Nanobody replacements against the arsenic resistance regulator ArsR2

The target is the arsenic resistance transcriptional regulator ArsR2 from Gammaproteobacteria: MDESLKLFKALADETRLQLILLLTHGPMCVCDLMSAIDESQPKVSRHLALLRDDNILVGERKGKWVYYELNPDLPENWTQILNIAANTHKDELLQKVSHLNTCETANPQRCN

The starting nanobody, numbered sequentially rather than by an antibody scheme, is: EVQLVESGGGLVQAGGSLRLSCVASGITFGNNYMAWYRQPPGNERDWVATIADDSSAEADSVKGRFTVSRDNAKNTLYLQMNSLEPEDTATYYCWDFLKQIWGQGTLVTVSS

The two are predicted to dock like this:
Amino acid sequence: MDESLKLFKALADETRLQLILLLTHGPMCVCDLMSAIDESQPKVSRHLALLRDDNILVGERKGKWVYYELNPDLPENWTQILNIAANTHKDELLQKVSHLNTCETANPQRCN
Amino acid sequence: EVQLVESGGGLVQAGGSLRLSCVASGITFGNNYMAWYRQPPGNERDWVATIADDSSAEADSVKGRFTVSRDNAKNTLYLQMNSLEPEDTATYYCWDFLKQIWGQGTLVTVSS
Repeated sequence: MDESLKLFKALADETRLQLILLLTHGPMCVCDLMSAIDESQPKVSRHLALLRDDNILVGERKGKWVYYELNPDLPENWTQILNIAANTHKDELLQKVSHLNTCETANPQRCN
Repeated sequence: EVQLVESGGGLVQAGGSLRLSCVASGITFGNNYMAWYRQPPGNERDWVATIADDSSAEADSVKGRFTVSRDNAKNTLYLQMNSLEPEDTATYYCWDFLKQIWGQGTLVTVSS
């Protein structure tokens, strides 16, 4: 029961829910995630750290930036719960993901 | 055992077209989130397109040129790439969220 409660507590925040569901698309860097949910870097980084500390996400620093992905070792029943949640919100999530690489700056930056 | 195998890559001149396939074994496709990523030489993997159930999105850099689709009866994910540019040169990977696995990749080289 404790591990399931950890997942549901993580999902019980609008910012963390959006971050987790975006990462069902695959690995993303912090700037992609900030752009997708239109939130400040301190807020996004804080929630990502909480999710990483709970082993829901894993992160890897590549240069200046940290790339995040959902933990590959998550139980399959958890990934099925997340897939159902992502499909429930698929139109919103797909729209948010489509704005990756469309930052208002003229640079085609991803996390550079 | 679960595997994703990409194919359809090769050398093509700018303006040309390619169709990539990603065939799954050990997975039954359905409404699972799947994506295409690409890794240009010397760079990080970039998101290209996602399909979720009956909806899809493509990165702005490829929008209008690339189309993602899926044939669940054949357990195959496709990426139709039109109007190819040298900047599209990369190794293309497919991704499945439910099993959190990548394929081995297929190389696309676009010559000017």

All structures and binding outcomes here are computed predictions, not measurements.

The first candidate is Glu58→His in the nanobody's CDR2, where the glutamate only grazes the target's Ser98. The replacement is expected to make no real difference. Histidine stays just as marginal, so the charge here seems to matter little, and the starting design remains the best design so far.

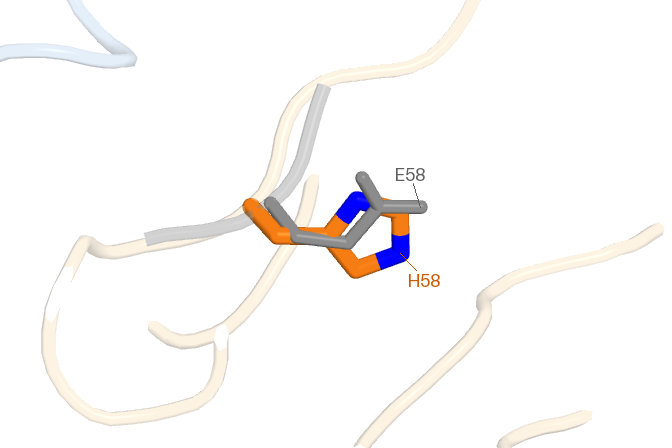
Glu58→His, with no target residue near enough to draw; close-ups show the old side chain in gray, the new one in orange and target residues in blue. The close-ups each come from a single predicted structure, whose polar contacts are dashed; the text goes by what most predictions agree on, which may be fewer bonds.

Asp54→Tyr changes a CDR2 residue that forms a salt bridge with the target's Lys90. This is expected to hurt, and the model cannot place the nanobody reliably. A bulky, neutral ring cannot supply the charge that pairs with lysine, which is a likely cause. Asp54 stays.

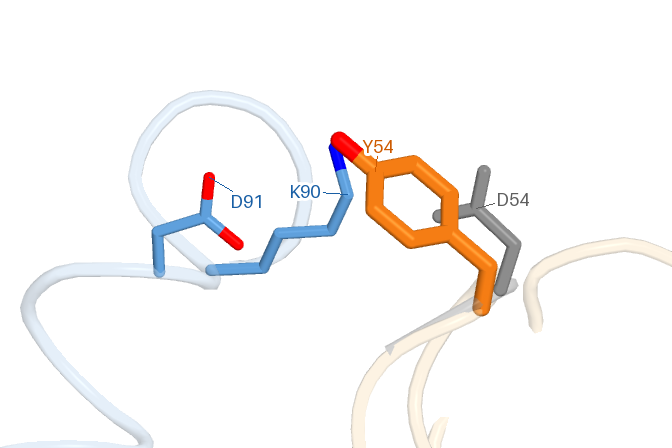
Asp54→Tyr beside the target's Lys90 and Asp91.

Thr50 in CDR2 hydrogen-bonds to the target's His25 and rests against both His25 and Leu94. Thr50→Ser is expected to hurt, and it is set aside. No dependable complex emerges. Serine keeps the hydroxyl but lacks the methyl group, whose packing may be needed in the starting design.

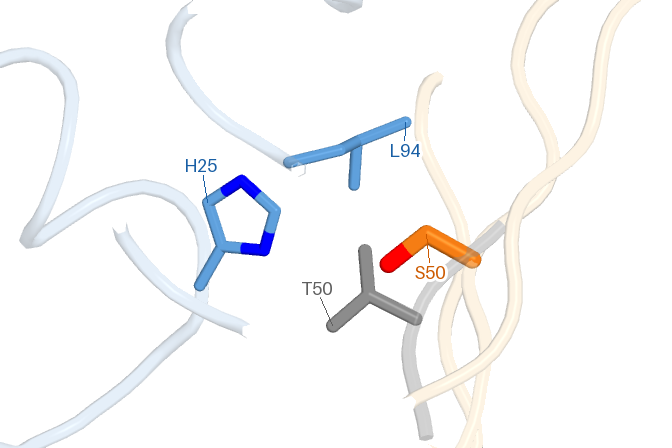
Thr50→Ser with the target's His25 and Leu94.

Ser56→Trp puts a large ring at a CDR2 position that just brushes the target's Leu94. Predicted binding is essentially unchanged, and Ser56 is retained. Tryptophan makes no more of Leu94 than serine does, suggesting that the added bulk points away from the target.

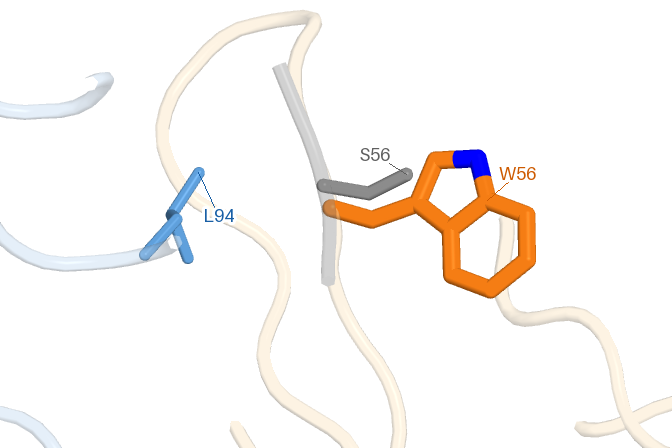
Ser56→Trp near the target's Leu94.

Thr50→Asn returns to the threonine that meets the target's His25 and Leu94. It is expected to hurt and is dropped. The binding arrangement becomes uncertain, perhaps because a longer amide reproduces neither the position of threonine's hydroxyl nor its methyl contact.

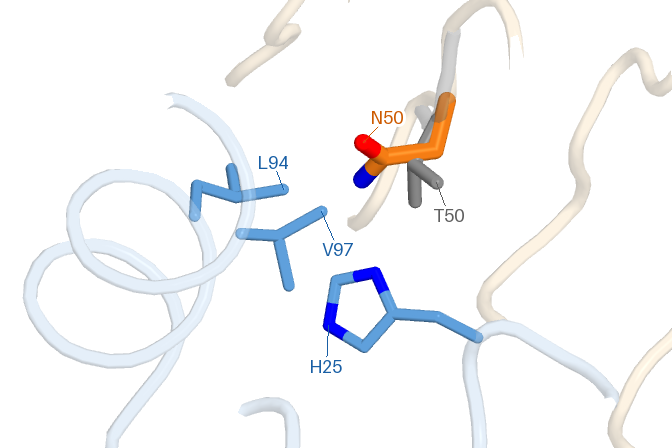
Thr50→Asn laid onto the earlier design's pose, with the target's His25, Leu94 and Val97.

Tyr33 in CDR1 lies against the target's His25, Ala86 and Asn87. Its side chain hydrogen-bonds to the backbone of Ala86, and its own backbone bonds to the target's Asn83. The candidate Tyr33→Met is expected to hurt, so tyrosine stays. The model finds no convincing placement. Methionine may take up much of the same room without offering the hydrogen bond to Ala86.

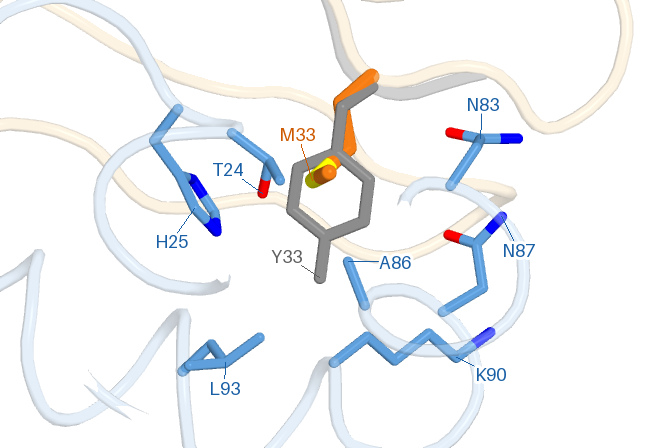
Tyr33→Met among target residues including His25, Asn83, Ala86 and Asn87.

Tyr33→Ser removes the same ring from the target's His25, Ala86 and Asn87. The change is expected to be about neutral and is not kept. Serine touches His25 and hydrogen-bonds to it and to the backbone of the target's Thr24. The nanobody's Ala52 now reaches the target's Leu94, while its Thr50 loses the bond to His25. Gains and losses appear to balance, so the ring looks dispensable.

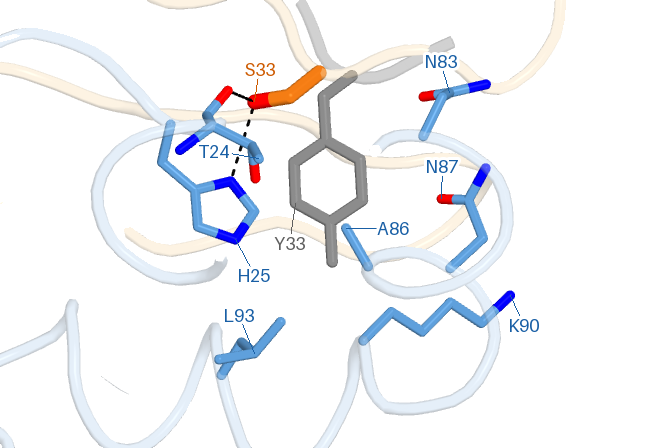
Tyr33→Ser with the target's Thr24, His25, Ala86 and their neighbors.

Tyr33→Val puts a short, branched side chain in place of the tyrosine spanning the target's His25, Ala86 and Asn87. This is expected to help greatly and becomes the best design so far. Valine keeps the His25 contact and the backbone bond to the target's Asn83, though it no longer reaches Ala86 or Asn87. Elsewhere, the nanobody's Asp53, Ser55 and Asp60 gain contacts with the target's Asn87, Lys90 and His99, respectively. A compact side chain may let the surfaces settle together while providing nonpolar packing that serine lacks.

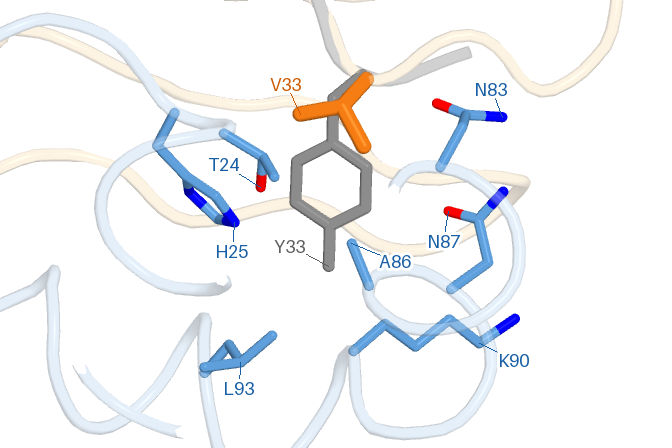
Tyr33→Val facing the target's His25, Asn83, Ala86 and Asn87.

With Val33 in place, Ala52→Val enlarges a CDR2 residue that falls almost short of the target's Asn87 and Lys90. The replacement is expected to help and is carried forward. Valine presses against both residues and also Leu94, although the recently gained hydrogen bonds of the nanobody's Asp53 and Asp60 disappear. The added methyl groups probably fill a gap along the target helix, where even lysine offers a nonpolar stretch of side chain.

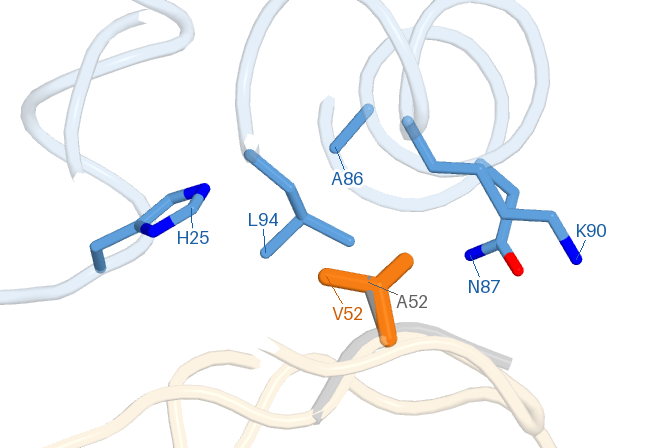
Ala52→Val with target residues including Asn87, Lys90 and Leu94.

Thr50→Ser is now made alongside Val33 and Val52, with the threonine still bonding to the target's His25 and touching Leu94. Here it is expected to help, and it joins the best design so far. Serine holds on to His25 but gives up Leu94. The nanobody's Ser55 gains a hydrogen bond to the target's Asp91, and its Asp60 pairs backbone to backbone with the target's Ser98. One reading of the reversal is that Val52 now covers Leu94, making threonine's methyl redundant. Both valines are new since the earlier attempt, however, so neither can be singled out.

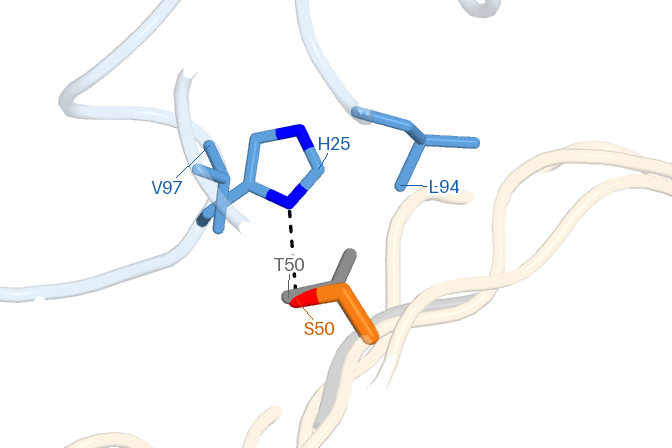
Thr50→Ser with the target's His25, Leu94 and Val97.

Val33→Phe brings a ring back to the position that touches the target's His25 and bonds through its backbone to Asn83. It is expected to hurt badly, and valine stays. No trustworthy pose is found. Phenylalanine has tyrosine's bulk without its hydroxyl, and the neighboring Val52 may leave less room than before.

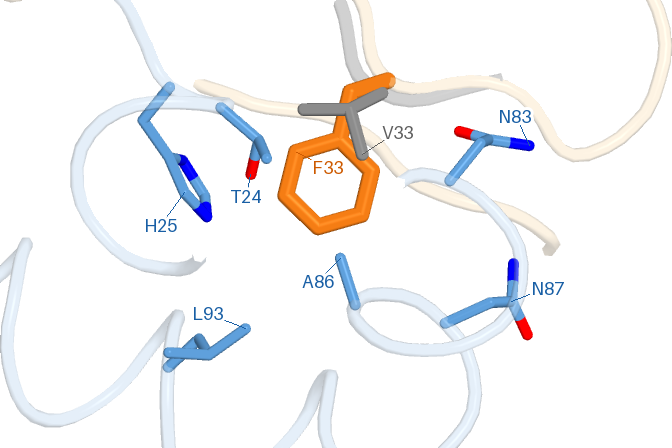
Val33→Phe among target residues including His25, Asn83, Ala86 and Asn87.

Asp53→Ser alters another CDR2 aspartate that forms a salt bridge with the target's Lys90. It is expected neither to help nor to hurt and is not adopted. Serine hydrogen-bonds to the target's Asn87 instead. That bond may compensate, especially with the nanobody's Asp54 still available to pair with the lysine.

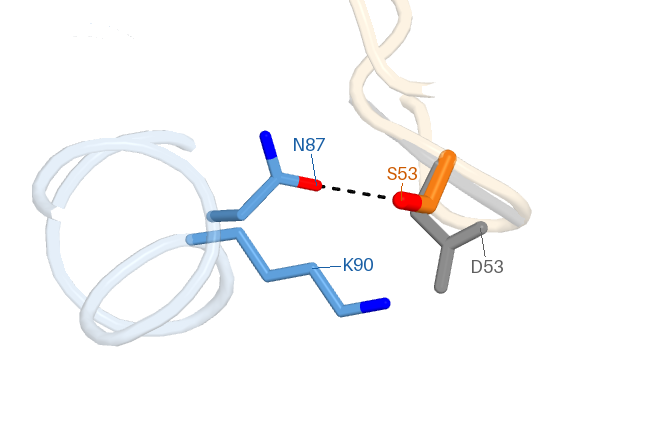
Asp53→Ser beside the target's Asn87 and Lys90.

Met34→Leu changes a CDR1 residue with no consistent contact with the target. The predicted outcome is much the same, and methionine is kept. Leucine also stays out of the interface, as fits a side chain that usually faces the nanobody's core. The nanobody's Val52 loses touch with the target's Leu94, at no evident cost.

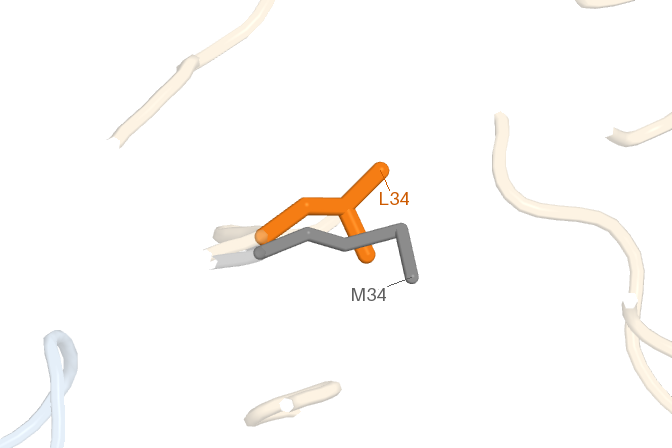
Met34→Leu, with no target residue near enough to draw.

Ser56→Thr adds a methyl group to the serine at the fringe of the target's Leu94. No appreciable effect is expected, and serine remains. Threonine only skims Leu94, and the backbone bond from the nanobody's Asp60 to the target's Ser98 drops out. As with tryptophan, extra size seems to find little to grip.

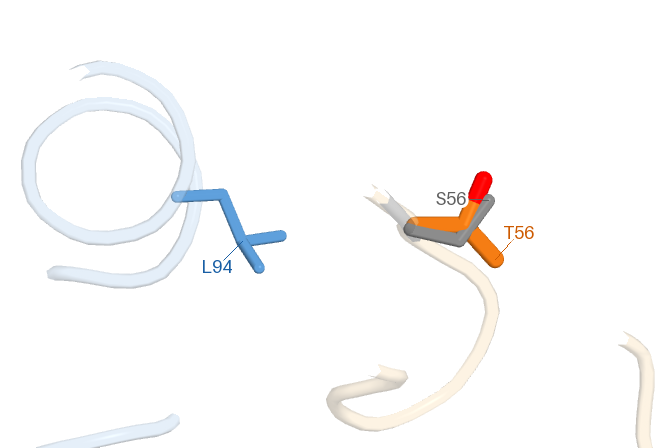
Ser56→Thr near the target's Leu94.

Leu98 in CDR3 leans on the target's Gln80 and Asn83 and hydrogen-bonds through its backbone to Thr79. Leu98→Thr is expected to leave binding about level and is not taken up. Threonine preserves the backbone bond and the Asn83 contact while losing Gln80, which suggests that leucine's full reach is unnecessary.

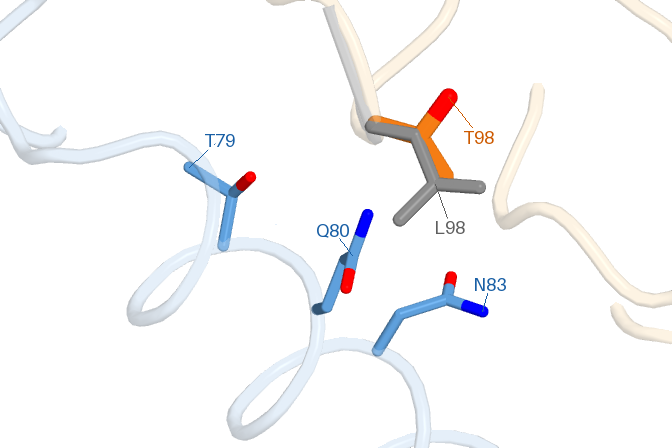
Leu98→Thr with the target's Thr79, Gln80 and Asn83.

Leu98→Glu places a negative charge where leucine meets the target's Thr79, Gln80 and Asn83. This candidate is expected to hurt, so leucine stays. The backbone bond survives, but the side-chain packing goes and the glutamate lies close to the target's Glu76. Repulsion and lost packing probably outweigh the new hydrogen bonds from the nanobody's Asn31 and Asn32 to the target's Asn87 and Asn83.

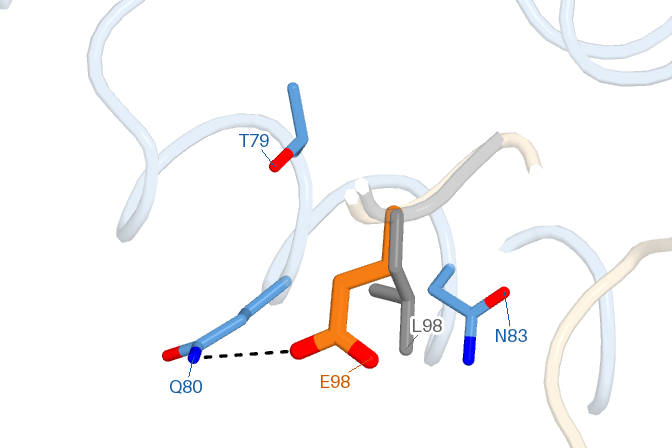
Leu98→Glu with the target's Thr79, Gln80 and Asn83.

Leu98→Arg puts a positive charge at the same spot by the target's Thr79, Gln80 and Asn83. It is expected to hurt severely and is discarded. The nanobody docks differently, with arginine bonding to the backbone of the target's Thr24 and lying against His25 and Gly26. The long, charged side chain may not suit the original site, though the contacts do not show why the pose shifts.

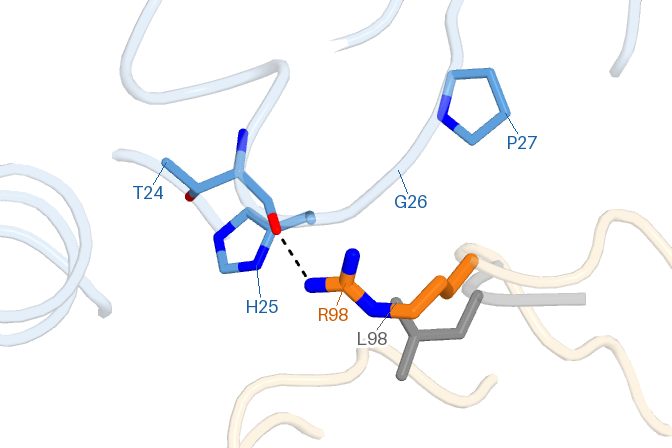
Leu98→Arg with the old binder laid onto the new pose, beside the target's Thr24, His25, Gly26 and Pro27.

The best design overall carries Tyr33→Val + Ala52→Val + Thr50→Ser. It is predicted to bind far better than the start, with a confidently modelled interface: EVQLVESGGGLVQAGGSLRLSCVASGITFGNNVMAWYRQPPGNERDWVASIVDDSSAEADSVKGRFTVSRDNAKNTLYLQMNSLEPEDTATYYCWDFLKQIWGQGTLVTVSS

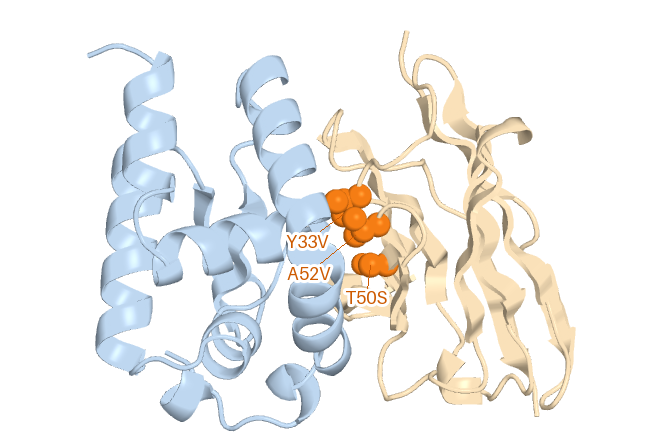
The final complex, with the target in pale blue, the nanobody in pale orange and the side chains that differ from the start as orange spheres.

The predictions favor a compact fit around the target's His25 and the helical face bearing Asn87, Lys90 and Leu94. On the nanobody, that means small branched nonpolar residues at 33 and 52, and a small hydroxyl residue at 50, with serine preferred once both valines are present. Aspartate at 54 is worth keeping for the target's Lys90, whereas position 53 also accepts serine. Position 98 suits an uncharged residue such as leucine or threonine. The replacements tried at 34, 56 and 58 offer no predicted gain.

The modelled interface also relies on untested nanobody residues. Tyr37, Trp95 and Trp102 meet the target's Thr24 to Pro27 stretch, Trp47 covers its Val97, Ser98 and Leu100, Phe97 sits against its Leu70, Thr79 and Leu82, and Lys99 pairs with its Glu76. The predictions argue against methionine or phenylalanine at nanobody position 33, asparagine at 50, tyrosine at 54 and either charge at 98. They also favor retesting a discarded replacement once its neighbors have changed.